Substitutions in a nanobody directed at a DUF4325 protein

The target is a DUF4325 domain-containing protein from Xanthomonadaceae: MHSGEEFREDVARALLQQYEHVVFDLSGAAGYSSGFLDEAFGGLVRYYKIEELRQRIEIVAEDDPGAVETAWARIKDADKEARH

The starting binder is a nanobody: DVQLVESGGGLVQPGGSLRLSCAASGRTFRRNPMGWFRQAPGKEREFVVAIDWRGNTEDAVSLEGRFTISRDNAKNTVYLQINSLRPEDTAVYYCASAGRVYWSPGGLRPEYDYWGQGTLVTVSS

Computed backbone of the complex, before any changes:
Amino acid sequence: MHSGEEFREDVARALLQQYEHVVFDLSGAAGYSSGFLDEAFGGLVRYYKIEELRQRIEIVAEDDPGAVETAWARIKDADKEARH
Amino acid sequence: DVQLVESGGGLVQPGGSLRLSCAASGRTFRRNPMGWFRQAPGKEREFVVAIDWRGNTEDAVSLEGRFTISRDNAKNTVYLQINSLRPEDTAVYYCASAGRVYWSPGGLRPEYDYWGQGTLVTVSS
Repeated sequence: MHSGEEFREDVARALLQQYEHVVFDLSGAAGYSSGFLDEAFGGLVRYYKIEELRQRIEIVAEDDPGAVETAWARIKDADKEARH
Repeated sequence: DVQLVESGGGLVQPGGSLRLSCAASGRTFRRNPMGWFRQAPGKEREFVVAIDWRGNTEDAVSLEGRFTISRDNAKNTVYLQINSLRPEDTAVYYCASAGRVYWSPGGLRPEYDYWGQGTLVTVSS
């Protein structure tokens, strides 16, 4: 998966259309940029309300717990921006 | 929330056929993939066959294609056709629904969260 946008559109959305709950295990990567996390997860608010995302996704990164916090921060920030 | 009810089990002769049904009631969330598992006495539950919402199927290689799953999404029902029954097919058969998936760069692992109580298939020796 090369970009946050590709991941969001090709992986995350497809799984959320098929499954009630998706665990995204990001473990084992050499780190994720805030830009990737913003596009991959923050961008999900285009399609799903944040309340739905809190119930339907879980993000795991055993070797990079900061990525989990960043992903959720991007979701929250994107939700605020969408609501202005 | 989701309730799965299997039916169609019974006593059959070797070489015979049997069709099991699994009716889902309650919430039908997200067109979950559905599967059949079985558990013989004293053994671990084992995967038999699964079907996704588009109709794509996956079966356990060791069962040699004798088990066919089909799905009627309008009725929220899946079926298991079992052909050429053998005594070793004697087991409780469970219907299951995968509401949850574990994604990693290495692949997908569906997690079957909803289970029926099972229906017994006995193949006389």

Numbering is sequential along each chain, not by an antibody scheme. The binder's CDR3 loop pairs its backbone with the target strand from His21 to Asp25, and binder Trp103 rests in a hydrophobic patch of target Phe7, Val11, Leu15 and Phe24. CDR1 and CDR2 lie near target Gln18 and Tyr19, where a helix gives way to a loop. All structures here are computed models, and the binding outcomes are predicted from them rather than measured.

Should arginine 30 to serine be adopted, the target is predicted to be held about as tightly. Neither side chain at this CDR1 position keeps contact with the target, although binder Thr28 gains a hydrogen bond to target Glu20. The starting sequence remains the working design, which only an improvement replaces.

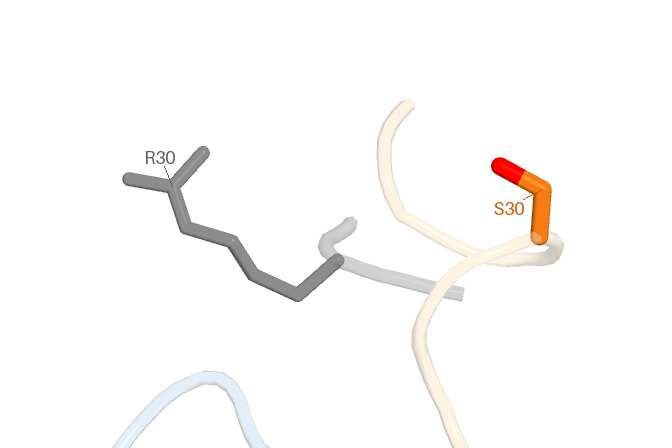
Arginine 30 to serine, overlaid with the old side chain gray and the new orange; target residues, otherwise blue, are too distant to appear. Only one of the repeated predictions is pictured each time, with dashes for its possible hydrogen bonds; only those that persist from model to model count as bonds in the text.

Modeling valine 101 to asparagine places it below the working design. The backbone pairing at this position survives, but the side chain loses target Val22, and binder Gly99 loses its backbone hydrogen bonds. A polar amide probably suits this nonpolar spot less well than valine.

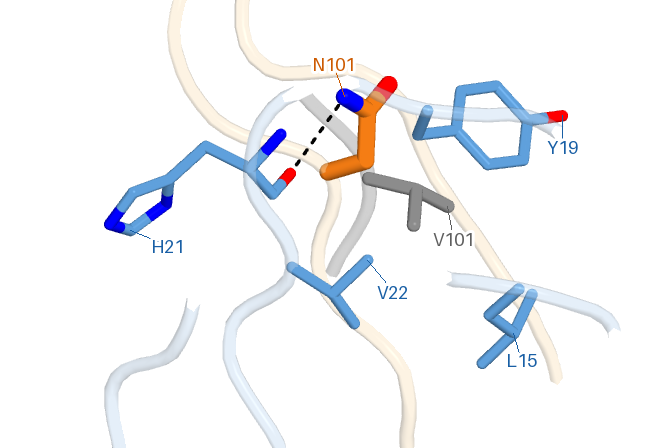
Valine 101 to asparagine, with target Leu15, Tyr19, His21 and Val22.

With proline 33 to leucine, alanine 98 to threonine, glycine 99 to tyrosine and tryptophan 103 to leucine, predicted binding weakens greatly. Position 33 lets go of target Gln18 and Tyr19, and Leu103 no longer reaches target Val11. Leucine may underfill the hydrophobic patch, but no single cause is isolated.

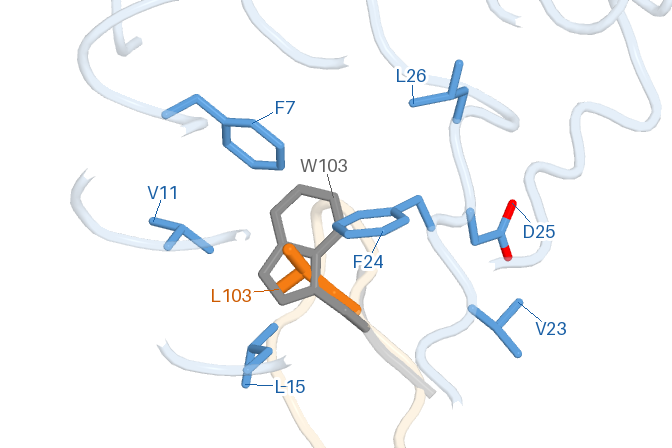
Tryptophan 103 to leucine, with target Phe7, Val11, Leu15 and Phe24.

Changing tyrosine 102 to leucine keeps predicted affinity about the same. Leucine still lies against target Val23 but gives up the packing and hydrogen bond with target Asp25, which suggests that these add little.

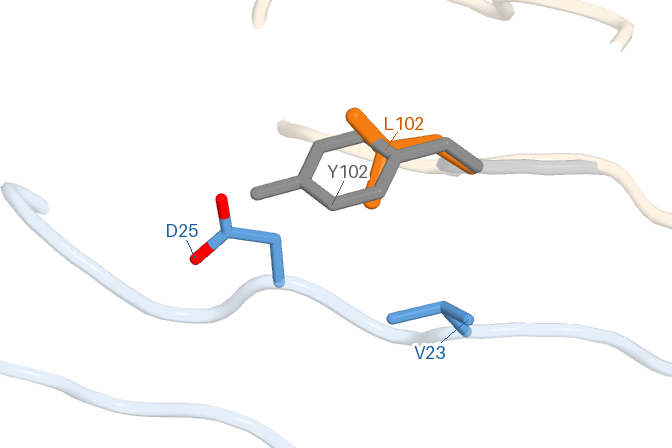
Tyrosine 102 to leucine, with target Val23 and Asp25.

Should glycine 99 to proline be adopted, the target is expected to be held more tightly. Proline keeps the backbone hydrogen bonds to target Glu20 and His21 and adds packing against Glu20, and its ring may steady CDR3 for strand pairing. Binder Asn32 and Asp52 now engage target Gln18, while binder Arg100 loses its salt bridge to target Glu58. Pro99 enters the working design.

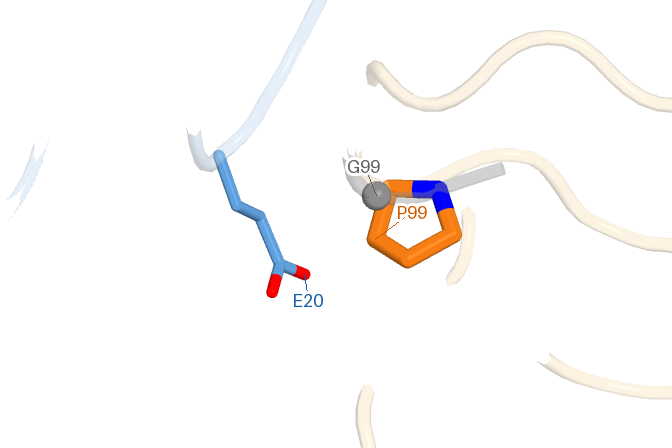
Glycine 99 to proline, with target Glu20.

Modeling arginine 31 to proline, arginine 54 to aspartate and asparagine 56 to serine places the combination level with the working design. None of the new residues holds a target contact. The binder shifts, losing contacts with target Gln18 while its Arg30 reaches target Gln17 and Tyr19, perhaps in compensation.

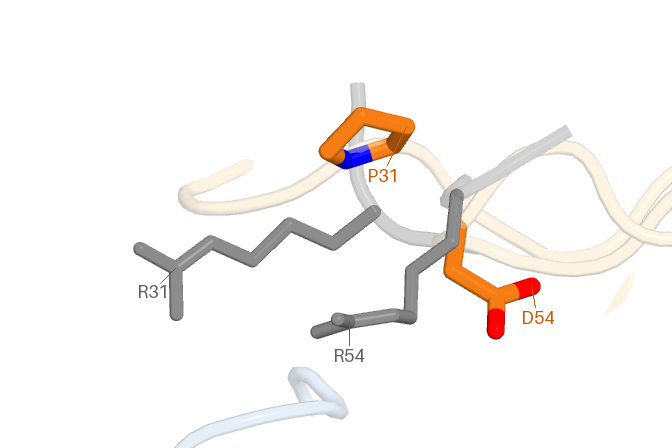
Arginine 31 to proline and arginine 54 to aspartate, overlaid, with no target residue near enough to draw.

With proline 33 to leucine, tryptophan 53 to methionine and tryptophan 103 to phenylalanine, predicted binding weakens. Phe103 covers the same patch and Met53 adds contacts, but the binder moves, and its Asn32 and Pro99 lose hydrogen bonds to the target backbone at Gln18 and Glu20. That rearrangement may outweigh the gains.

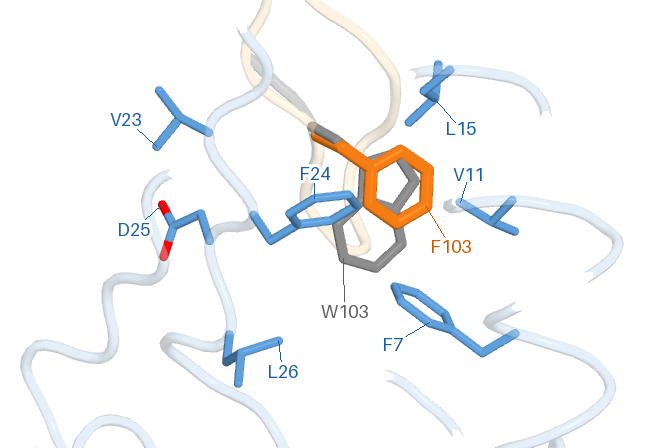
Tryptophan 103 to phenylalanine, with target Phe7, Val11, Leu15 and Phe24.

Introducing phenylalanine 29 to serine, arginine 31 to proline and tryptophan 103 to phenylalanine leaves predicted affinity about unchanged. Target Glu20 gains a hydrogen bond from binder Ser29 and a salt bridge from binder Arg30, while Phe103 falls short of target Phe24. Desolvating these polar groups may offset what their pairing provides.

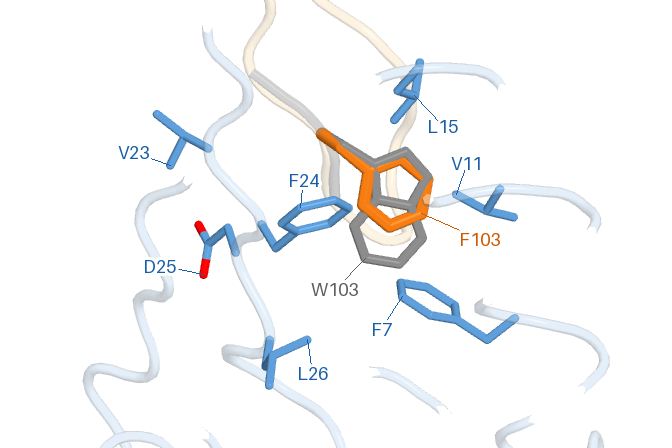
Tryptophan 103 to phenylalanine, beside target Phe7, Val11, Leu15 and Phe24.

Should asparagine 32 to leucine, valine 101 to glutamate, tyrosine 102 to phenylalanine and leucine 108 to methionine be adopted, the target is predicted to be held far more weakly. The binder cannot be placed reliably, so its contacts are unknown. A charge where valine met target Tyr19 and Val22 is one plausible cause.

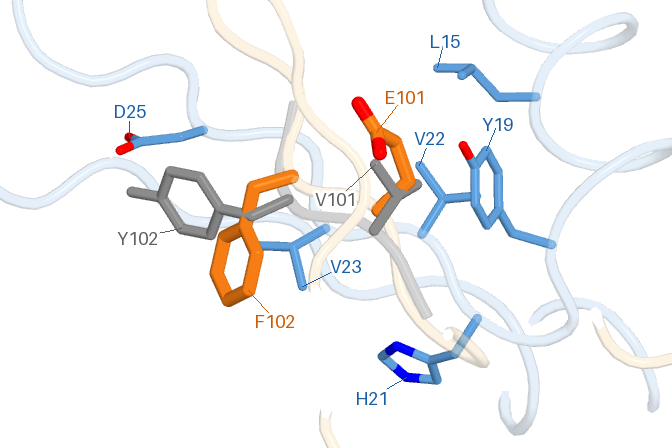
Valine 101 to glutamate and tyrosine 102 to phenylalanine, with target Tyr19, Val22, Val23 and Asp25.

Modeling arginine 27 to proline, aspartate 52 to tyrosine, valine 101 to leucine and tryptophan 103 to glycine places this set far below the working design. Again no dependable complex emerges. Glycine leaves no side chain for the target's hydrophobic patch, a likely cost, though the other substitutions may contribute.

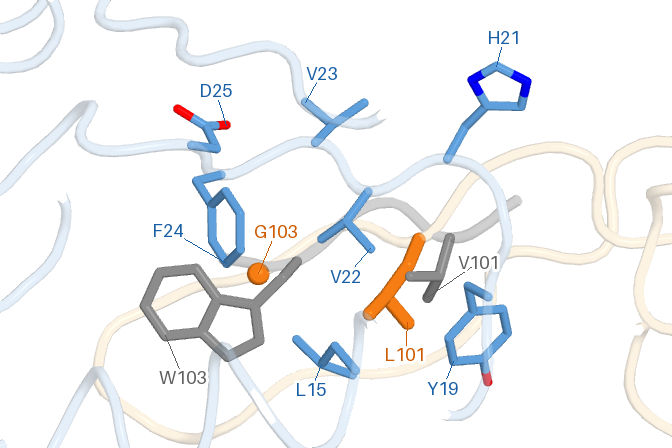
Tryptophan 103 to glycine and valine 101 to leucine, with target Leu15, Tyr19, Val22 and Phe24.

With arginine 31 to proline alone, predicted binding holds steady. Proline only grazes target Gln18, where arginine had packed, and binder Asn32 moves its hydrogen bond from that residue's backbone to target Glu20. The arginine appears dispensable.

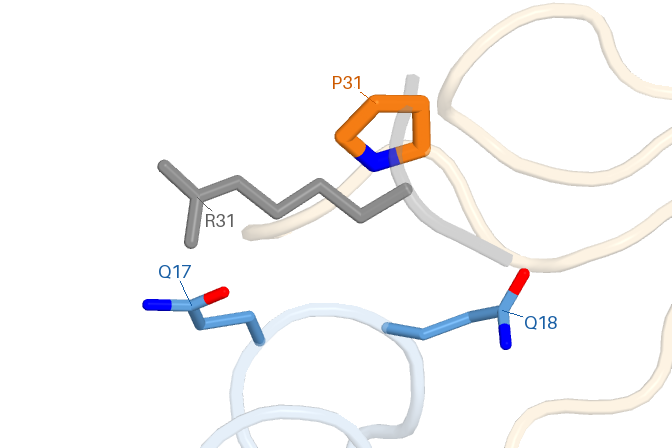
Arginine 31 to proline, with target Gln17 and Gln18.

Changing asparagine 32 to histidine lowers predicted affinity. Histidine loses the hydrogen bond to target Gln18 and most contact with target Glu20, and binder Asp52 and Pro99 lose packing too. The larger ring may fit poorly beside this target loop.

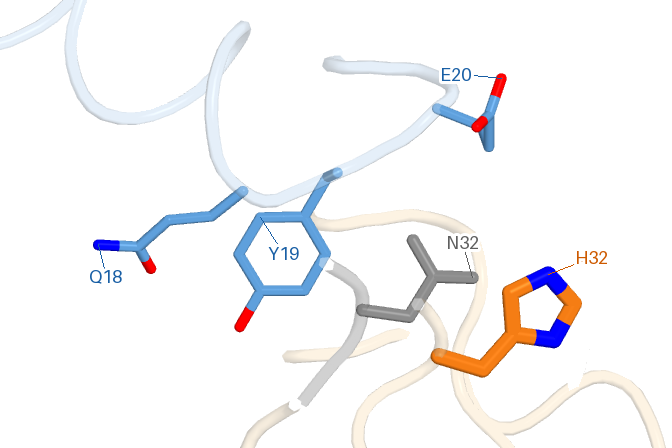
Asparagine 32 to histidine, with target Gln18, Tyr19 and Glu20.

Should tryptophan 103 to phenylalanine be adopted alone, the target is expected to be held about equally tightly. Contact with target Phe24 goes, but the backbone pairing and the packing against target Phe7, Val11 and Leu15 stay. One aromatic ring seems sufficient.

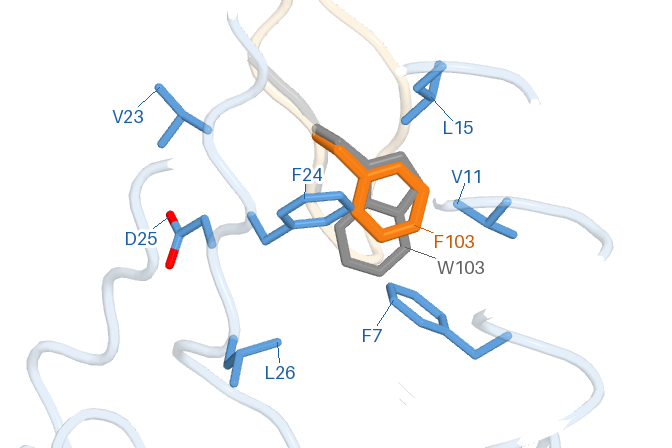
Tryptophan 103 to phenylalanine, near target Phe7, Val11, Leu15 and Phe24.

Modeling proline 99 to lysine places it below the working design. Lysine keeps the backbone hydrogen bonds and adds a salt bridge to target Glu20, although binder Asn32 loses its bond to target Gln18. The contacts do not readily explain the drop; proline's backbone restraint may matter more than a charge pair.

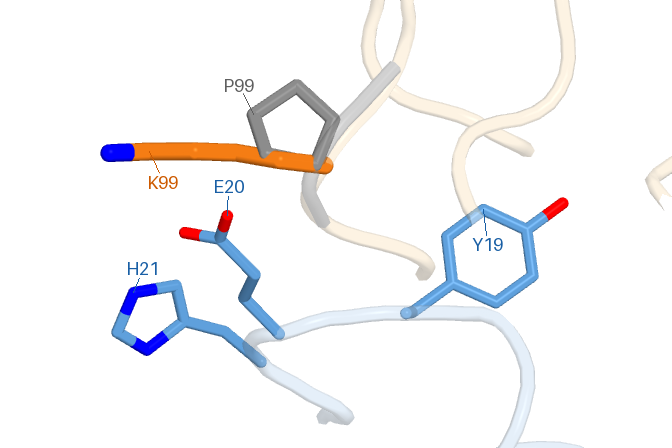
Proline 99 to lysine, with target Tyr19, Glu20 and His21.

With arginine 27 to tyrosine, aspartate 52 to leucine and tyrosine 102 to methionine, predicted binding weakens. Tyr27 gains a hydrogen bond to target Glu20, Leu52 still meets target Gln18, and Met102 loses target Asp25. Binder Asn32 also releases the Gln18 backbone. Both losses are tolerated in earlier designs, so the cause is unclear.

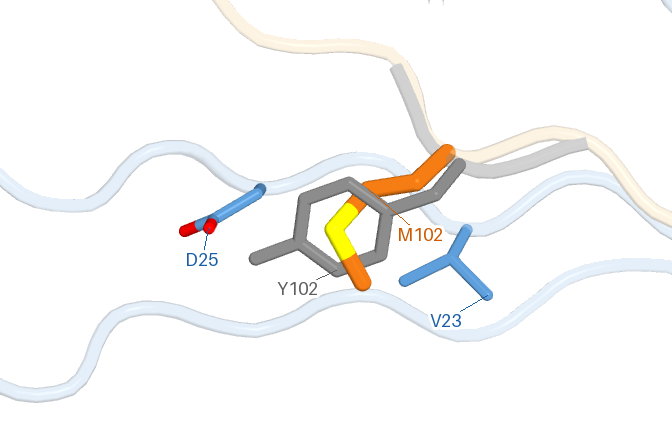
Tyrosine 102 to methionine, with target Val23 and Asp25.

Introducing arginine 31 to threonine, proline 33 to aspartate and tryptophan 53 to glycine lowers predicted affinity. All three positions, along with binder Asp52, stop packing against target Gln18. Uncovering this end of the helix probably accounts for the decline.

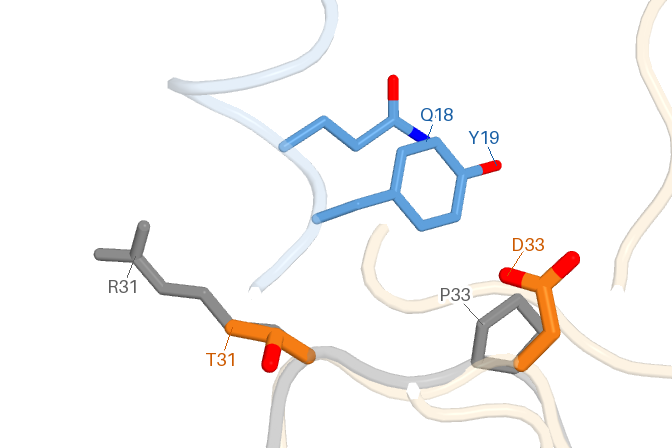
Proline 33 to aspartate and arginine 31 to threonine, overlaid, with target Gln18 and Tyr19.

Should asparagine 32 to valine be adopted, the target is predicted to be held more weakly. Valine still touches target Glu20, but its side chain cannot hydrogen bond to target Gln18, and binder Arg31 approaches the like charge of target Arg56. Together with the histidine result, this suggests that a compact polar residue suits position 32.

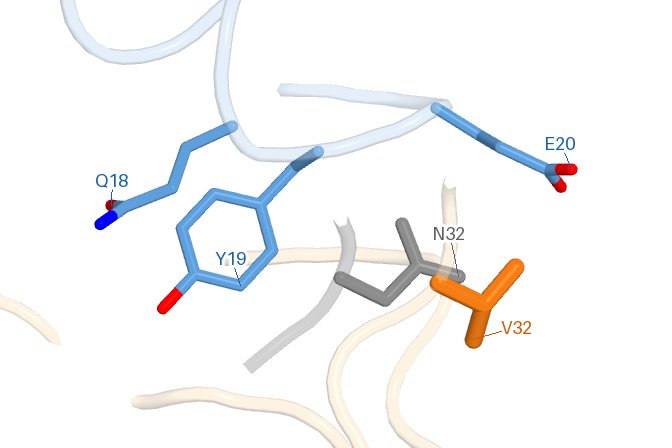
Asparagine 32 to valine, with target Gln18, Tyr19 and Glu20.

Modeling arginine 31 to proline, tryptophan 53 to methionine, arginine 54 to aspartate and tryptophan 103 to phenylalanine places the combination above the working design. Target Gln18 loses its contact with position 31 and its bond from binder Asn32, but gains hydrogen bonds from Asp54 and the backbone of Met53, which also packs against it. Phe103 keeps most of the hydrophobic patch. The new CDR2 bonds may explain the gain, yet each substitution has appeared before in a design that did not improve. All four are carried forward.

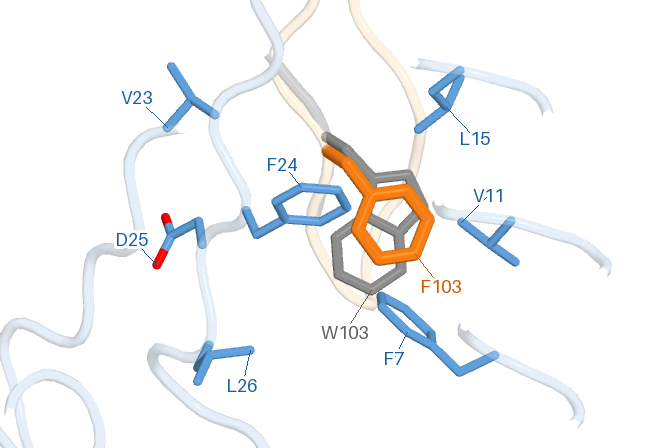
Tryptophan 103 to phenylalanine, with target Phe7, Val11, Leu15 and Phe24.

With phenylalanine 29 to serine, proline 33 to leucine and binder glutamate 58 to histidine, predicted binding improves. Ser29 and His58 make no lasting target contact, and Leu33 meets target Tyr19 as proline did. The benefit may be indirect: binder Pro31 now settles against target Gln18 and Tyr19 and pairs its backbone with target Glu20, while binder Arg30 no longer sits close to target Arg56. All three substitutions are kept.

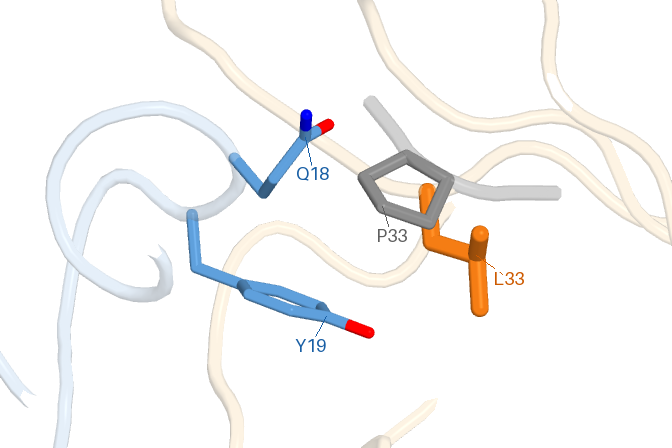
Proline 33 to leucine, with target Gln18 and Tyr19.

This last design is the best overall and is predicted to bind far better than the start: DVQLVESGGGLVQPGGSLRLSCAASGRTSRPNLMGWFRQAPGKEREFVVAIDMDGNTHDAVSLEGRFTISRDNAKNTVYLQINSLRPEDTAVYYCASAPRVYFSPGGLRPEYDYWGQGTLVTVSS

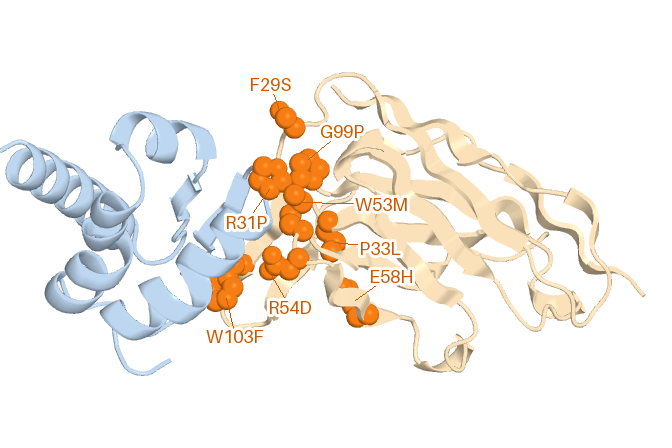
The final complex, with the target pale blue, the binder pale orange and side chains that differ from the start as orange spheres.

The predictions favor a binder whose CDR3 backbone pairs with the target strand, with proline at 99, nonpolar valine at 101 against target Tyr19 and Val22, and an aromatic ring at 103 against target Phe7, Val11 and Leu15. Position 102 accepts tyrosine or leucine over target Val23. Around target Gln18 to Glu20, they favor polar Asn32, packing from Pro31, Leu33 and Met53, and a hydrogen bond acceptor in Asp54, the last four having helped only in combinations. They disfavor a polar residue at 101, lysine at 99, and histidine or valine at 32. On the less direct evidence of combined substitutions, they also disfavor a charge at 101, a smaller nonaromatic residue at 103, and removing the packing around target Gln18.